Nanobody mutations at the surface of a Planctopirus peptidase A2 domain-containing protein

The site on this target, a peptidase A2 domain-containing protein from Planctopirus, mixes greasy side chains with charged ones and exposed backbone. A binder has to cover the nonpolar parts while finding partners for the polar groups it buries. All structures and effects on binding described here come from computational prediction, and none is measured.

Target sequence: MKGYINDRLEPVLPVYLLGNDDRSLRVEAIIDTGCTTYLVLDHGVIQELGLSPIGTGQYLTADGSLAIGDIFQVDVVTEFGRATVEAYGGGTTTLIGMALLAGFSLRMNIFAGGEVVLEALEDI

Starting nanobody: QVQLQESGGGLVQAGGSLRLTCALSERLDSRYDVGWFRQPPGKEREFVASLSLRNDRTHYTDSVKGRFTISRDNAENTLYLQMNSLKTEDTAVYYCAADDKSKRRGGFFQLYWGQGTQVTVSS

Modelled complex:
């Protein structure tokens, strides 16, 4: 599965997200190796997919305080298959976390227009 | 493991219709999510349509909404893609796909593919 490094040197992976009422959206999600959850959804994506919260969770803000954020269930569709995951809502960018990519190798040529390659590892 | 076999591809004029069929080797039940992908000439494989077998919820890529319909026949163990108002940009190899939700690789369910069927839309 292939993505690219954008002009801000961010690793982009295009994915399809499936929401409520037959809604779907192709999203240029950013791989964030510092994020250990499955997925973070920006507010606009949540609204376009018609998602409703399924619960709440705690996360640390940039100032080190705990905040309570909504959790959403969403499907991610790629050529590797579908994942049904819990995602935190918030921010202005949809982020792919390390939990979603567990069991894959990630290779990046880190320059604008560089290749991002995700490959399945052997069965674990 | 589930095996998938596509049929029904061919050559059709723009504005025409085709129905693709995918025979599955296992019963269509709520363990699976199923769908169709396509690979246009010289392009990456792309999502077309999906069907959740738990609740029959469907999703479509924007370029096919209102023209394509995914459906199933549990008695025949078969998935369909009805393609209407075909355009030359619909030319691709079409793949049937099934996600086995009882198995995972990383965060994703285990995906199984058919061999593909060619659809060619002429002007």
């Amino acid at each position: 599965m292939k993505g690219y490094i954008n002009d801000r040197l961010e690793p982009v992976l295009p994915v399809y997200l499936l929401g409520n009422d037959d809604r779907s959206l192709r999203v240029e999600a950013i791989i964030d190796t510092g994020c250990t959850t499955y997925l973070v959804l920006d507010h606009g994506v949540i609204q376009e997919l018609g998602l409703s919260p399924i619960g709440t969770g705690q996360y640390l803000t940039a100032d080190g305080s705990l905040a309570i954020g909504d959790i959403f269930q969403v499907d991610v569709v790629t050529e590797f298959g579908r994942a049904t995951v819990e995602a935190y809502g918030g921010g202005t960018t949809t982020l792919i976390g390390m939990a979603l990519l567990a069991g894959f190798s990630l290779r990046m040529n880190i320059f604008a227009g560089g290749e991002v390659v995700l490959e399945a590892l052997e069965d674990i | 493991q589930v095996q998938l076999q596509e049929s029904g591809g061919g050559l059709v004029q723009a504005g025409g219709s085709l129905r693709l069929t995918c025979a599955l080797s296992e019963r269509l039940d709520s363990r699976y999510d199923v769908g169709w992908f396509r690979q246009p000439p010289g392009k990456e494989r792309e999502f077309v349509a999906s069907l959740s077998l738990r609740n029959d919820r469907t999703h479509y890529t924007d370029s096919v909404k209102g023209r394509f319909t995914i459906s199933r026949d549990n008695a025949e163990n078969t998935l369909y893609l009805q393609m209407n108002s075909l355009k030359t940009e619909d030319t691709a190899v079409y793949y049937c796909a099934a996600d086995d939700k009882s198995k995972r690789r990383g965060g994703f369910f285990q995906l199984y593919w058919g061999q593909g069927t060619q659809v060619t839309v002429s002007s």

Numbering is sequential along each chain, not an antibody scheme. Residues belong to the nanobody unless marked as the target's. Each mutant is made from, and compared with, the best design so far, called the reference.

1. R105H and L111Q alter CDR3, where R105 forms a salt bridge with target D123 and L111 rests on target F80 and G81. Predicted binding is essentially unchanged, so the starting design remains the reference. H105 only grazes the target, while Q111 adds a hydrogen bond to the backbone of target G81. The salt bridge may be dispensable, or its loss may be offset.

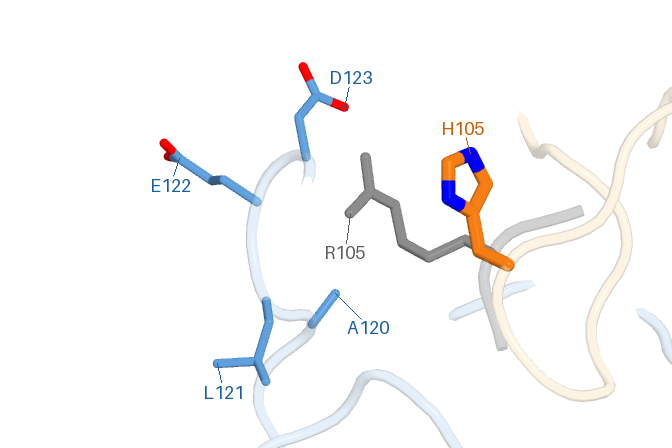
R105H near target A120, L121, E122 and D123, with the old side chain gray, the new one orange and target residues blue. Dashes in these pictures mark polar contacts in a single prediction; a bond that most other predictions lack is treated as absent in the text.

2. R105H is now combined with G107P and F109Y. Beforehand, R105 reaches target A120, L121 and D123, G107 bonds to the backbone of target L100, and F109 lies on target R82 and T84. Predicted binding is stronger, and this mutant becomes the reference. H105 settles against target F104 and A120 and bonds to the backbone of target G103, P107 packs on target Y38 and L100, and Y109 retains a backbone bond to target R82. Proline may stiffen the loop while adding nonpolar contact, but the three contributions cannot be separated.

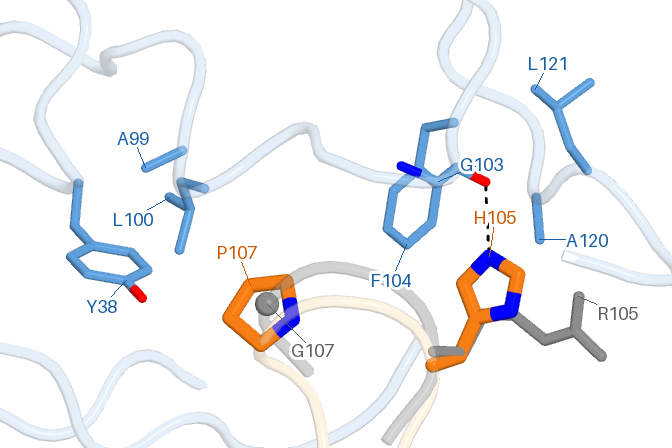
R105H and G107P with target Y38, L100, G103, F104 and A120.

3. D33G and Y109L shrink two neighbours of target R82: D33 in CDR1 forms a salt bridge with it, and Y109 packs against it. The pair is predicted to be severely damaging and is discarded. G33 scarcely reaches the arginine, and L109 keeps only the backbone bond. A new salt bridge from D99 apparently cannot make up for the lost charge pairing and aromatic cover.

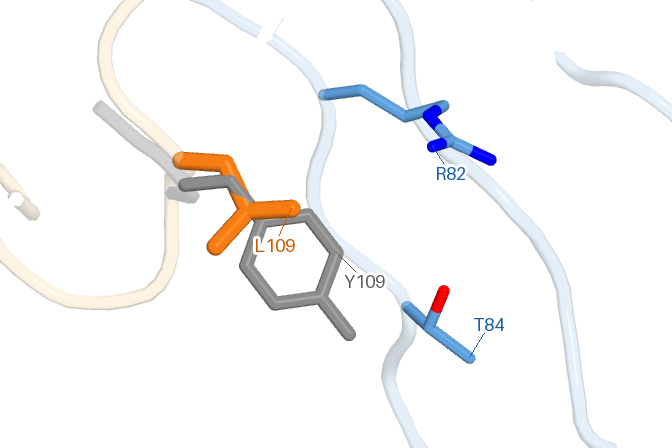
Y109L beside target R82 and T84.

4. F108W and L111Q follow. F108 occupies a largely nonpolar pocket lined by target T78, A83, L100 and F104, and L111 touches target E79 to G81. These mutations are expected to enhance affinity, and both enter the reference. W108 reaches further, to target M1 and F80, and bonds to the backbone of target L100; Q111 bonds to that of target G81. The indole plausibly suits a pocket offering both greasy walls and a carbonyl, although its effect is not isolated.

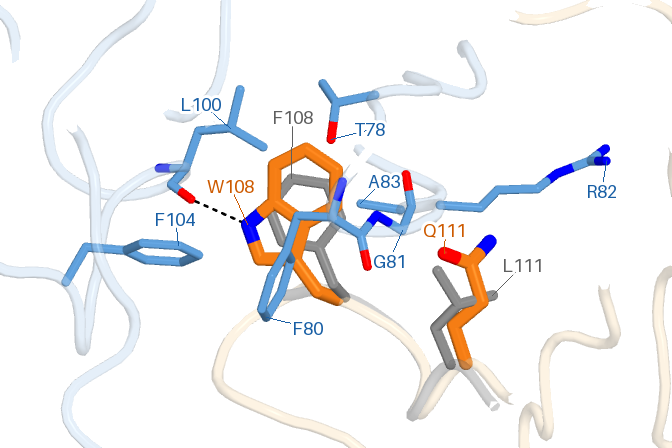
F108W and L111Q among target T78, F80, G81, A83, L100 and F104.

5. D99E and Y109P change two CDR3 residues that touch target R82, with Y109 also hydrogen bonding to its backbone and to target T84. Predicted binding is weaker, and the reference stands. E99 gains a bond to the backbone of target R82, but P109 loses both of tyrosine's bonds. Proline has no amide hydrogen to offer a target strand, which may explain the decline.

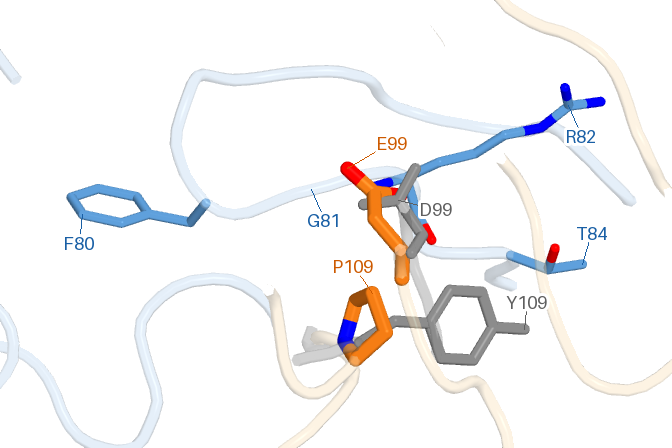
Y109P and D99E near target F80, G81, R82 and T84.

6. D99L, G106A and W108F replace an aspartate touching target R82, a glycine without steady contact, and the tryptophan in the pocket. The combination is expected to reduce affinity sharply and is dropped. No reliable bound arrangement emerges, so contacts cannot show which mutation is responsible.

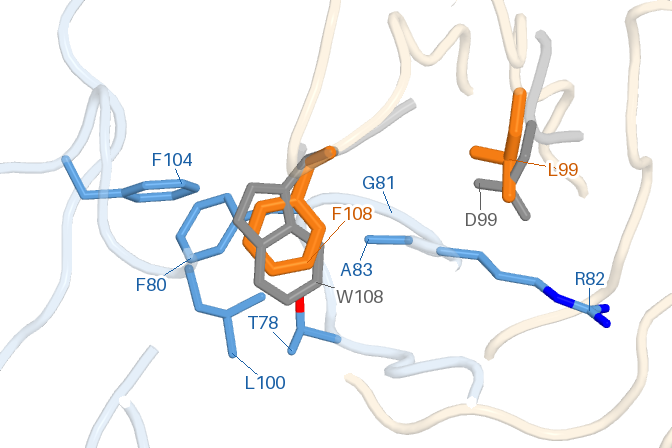
W108F and D99L with target T78, F80, R82, A83, L100 and F104.

7. G106Y alone puts a large ring at a CDR3 position that has no consistent target contact. Predicted binding is much weaker, and glycine stays. Y106 packs on and hydrogen bonds to target Y38, while W108 loses touch with target F80. The loop may need glycine's small size or backbone freedom more than an extra contact.

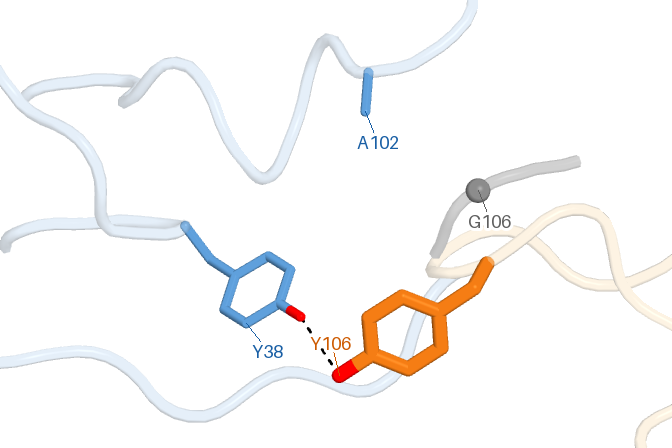
G106Y beside target Y38 and A102.

8. G106F gives the same noncontacting glycine a ring without a hydroxyl. It is predicted to be highly damaging and is likewise rejected. F106 also packs on target Y38, so the likely problem in both mutants is added bulk or the loss of glycine itself.

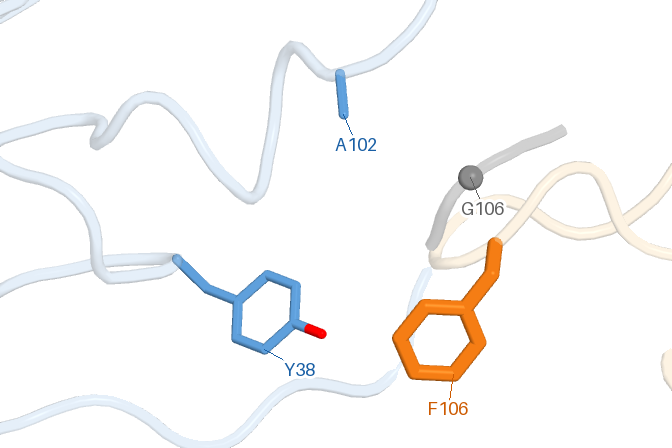
G106F beside target Y38 and A102.

9. D99G removes the side chain that rests against target R82. This is predicted to be advantageous, and G99 joins the reference. Glycine makes no steady contact, but H105 gains packing on target F80 and recovers its bond to the backbone of target G103. The benefit seems indirect, perhaps because CDR3 seats better with more room or flexibility here.

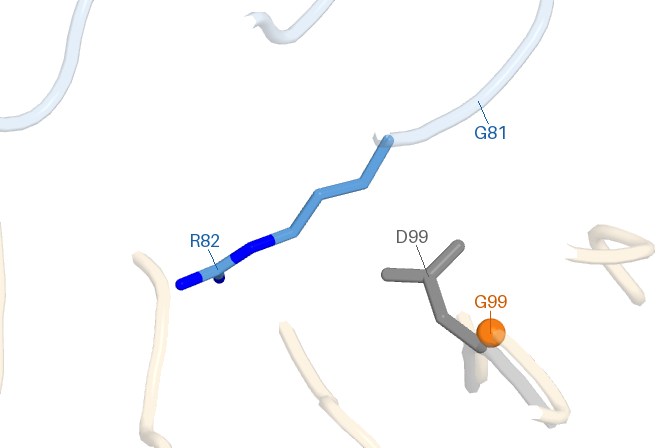
D99G near target G81 and R82.

10. D33W, T58R and H105I span all three CDRs. D33 pairs with target R82, T58 brushes target D22, and H105 contacts target F80, G103, F104 and A120. A large drop in affinity is expected, and none is kept. W33 touches the arginine without balancing its charge, R58 remains peripheral, and I105 has no steady contact. Losing either the salt bridge or the histidine's contacts could account for this.

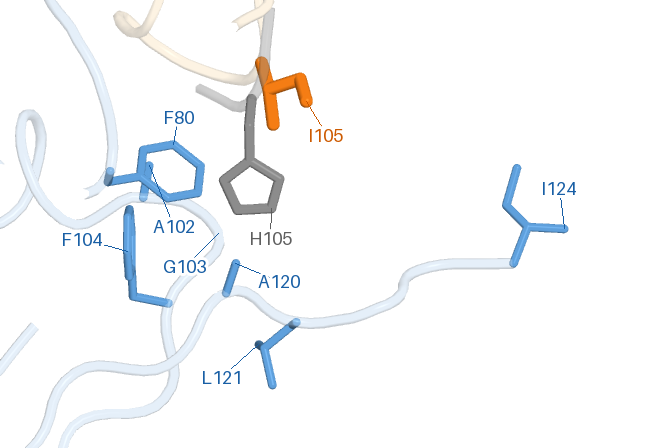
H105I near target F80, G103, F104 and A120.

11. H59V changes a CDR2 residue that packs on target L18 and D22 to S24 and bonds to the backbone of target G19. Predicted binding is far weaker, so histidine is retained. V59 touches only target D22. Valine is probably too short to span this loop region, and its side chain cannot hydrogen bond.

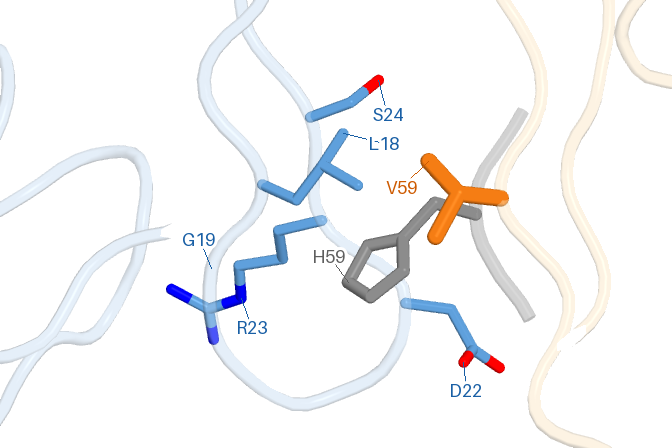
H59V against target L18, G19, D22, R23 and S24.

12. H59V is paired with H105Y and W108Y, replacing residues that bond to the backbones of target G19, G103 and L100, respectively. The set is expected to reduce affinity and is not adopted. V59 again lacks its hydrogen bond, Y105 bonds to the backbones of target G103, L121 and E122, and Y108 keeps the bond to target L100 but covers less of the pocket. The penalty is milder than for H59V alone, suggesting some compensation by one or both tyrosines.

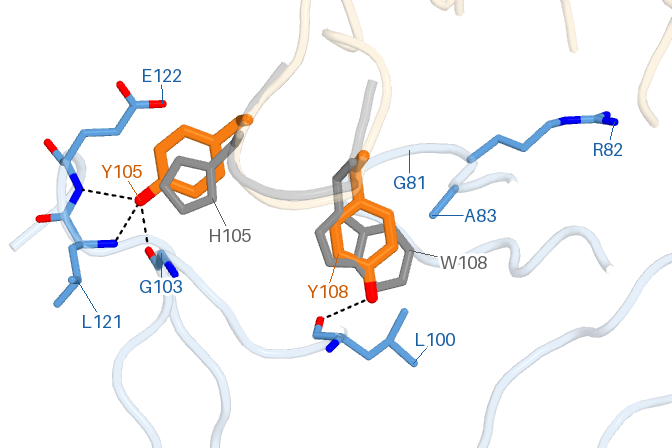
W108Y and H105Y with target R82, A83, L100, G103, L121 and E122.

13. S52W enlarges a CDR2 residue with no steady contact, while W108F shrinks the one filling the pocket. Together they are predicted to be tolerated, without improvement, and the reference is unchanged. W52 packs on target L18, D75 and R82. F108 loses target M1 and V76 and the bond to target L100, so a gain at one position may cancel a loss at the other.

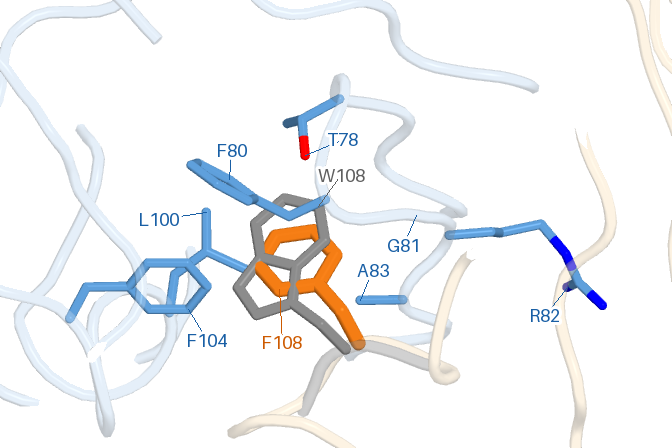
W108F among target T78, F80, A83, L100 and F104.

14. R57Y, G106Y and W108V replace an arginine grazing target N20 and D22, a glycine grazing target A102, and the pocket tryptophan. Predicted binding is much weaker, and the mutant is set aside. Its placement on the target is uncertain. G106Y carries a large penalty by itself, and valine would probably leave the pocket underfilled.

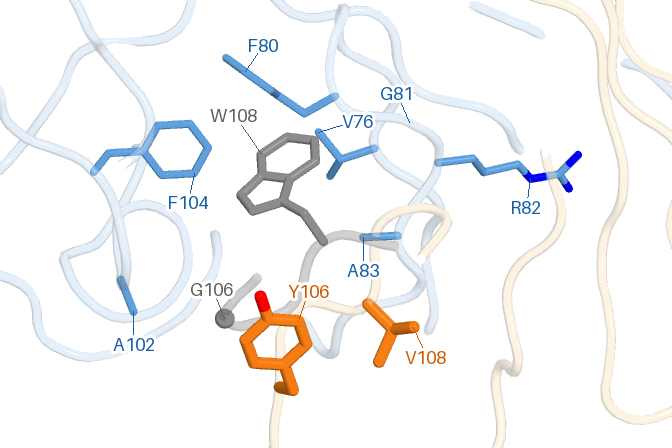
W108V and G106Y near target V76, F80, A83, A102 and F104.

15. H105R and Q111D add charges where H105 contacts target F80, G103, F104 and A120, and Q111 lies on target F80 and G81. The pair is predicted to be very damaging and is not carried forward. No dependable complex is modelled. Arginine served at 105 in the starting design, so suspicion falls on its fit in the altered loop or on repulsion between D111 and target E79.

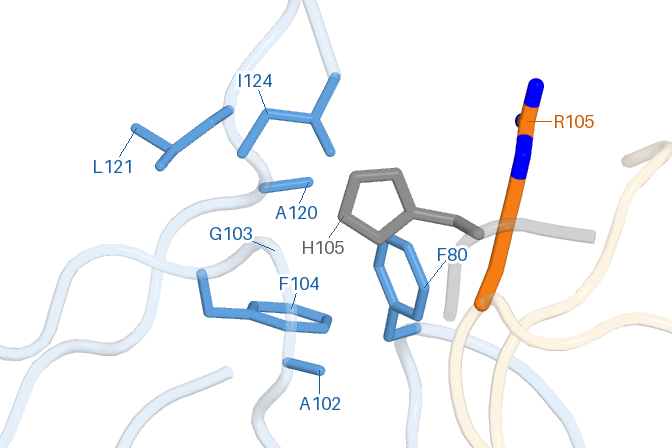
H105R overlaid on the reference pose, with target F80, G103, F104 and A120.

16. W108R alone replaces the indole that contacts target M1, V76, T78, F80, A83, L100 and F104. It is expected to reduce affinity greatly, and tryptophan stays. No convincing binding mode is found, probably because burying a positive charge among these mostly nonpolar groups is costly.

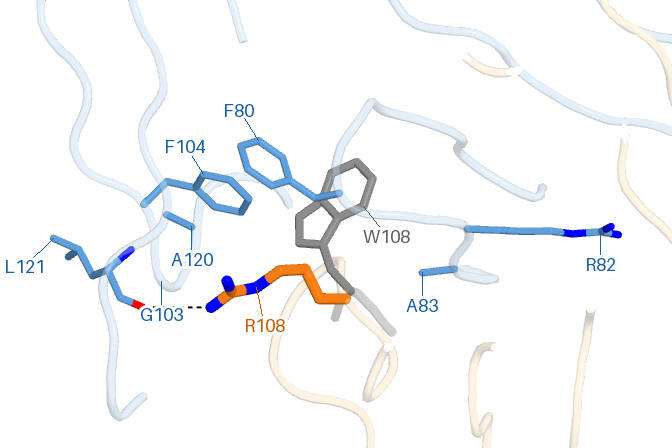
W108R near target F80, R82, A83, F104 and A120.

The best design is mutant 9, which carries D99G, R105H, G107P, F108W, F109Y and L111Q. Its modelled interface is confident, and its predicted binding is far stronger than that of the starting nanobody.

Final nanobody: QVQLQESGGGLVQAGGSLRLTCALSERLDSRYDVGWFRQPPGKEREFVASLSLRNDRTHYTDSVKGRFTISRDNAENTLYLQMNSLKTEDTAVYYCAAGDKSKRHGPWYQQYWGQGTQVTVSS

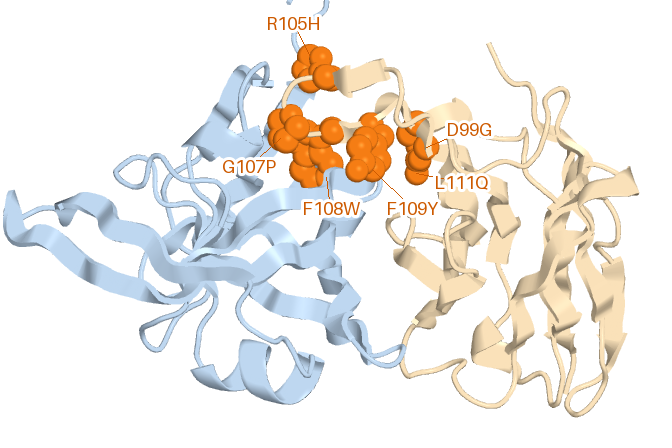
The final complex, with the target pale blue, the nanobody pale orange and side chains that differ from the start as orange spheres.

For this target, the predictions favor a large aromatic at 108, with tryptophan both filling the pocket and bonding to target L100. They favor histidine at 59 against the target's L18 to S24 segment, and glycine at 99 and 106. With support only from combined mutations, they also favor an acid at 33 and an aromatic at 109 around target R82, histidine at 105, proline at 107 and a neutral residue at 111. Framework F37 and F47 supply untested nonpolar contacts around target V77. The changes to avoid are positive charge at 108, rings at 106, a short nonpolar side chain at 59 and, less certainly, removing the partners of target R82 at 33 and 109.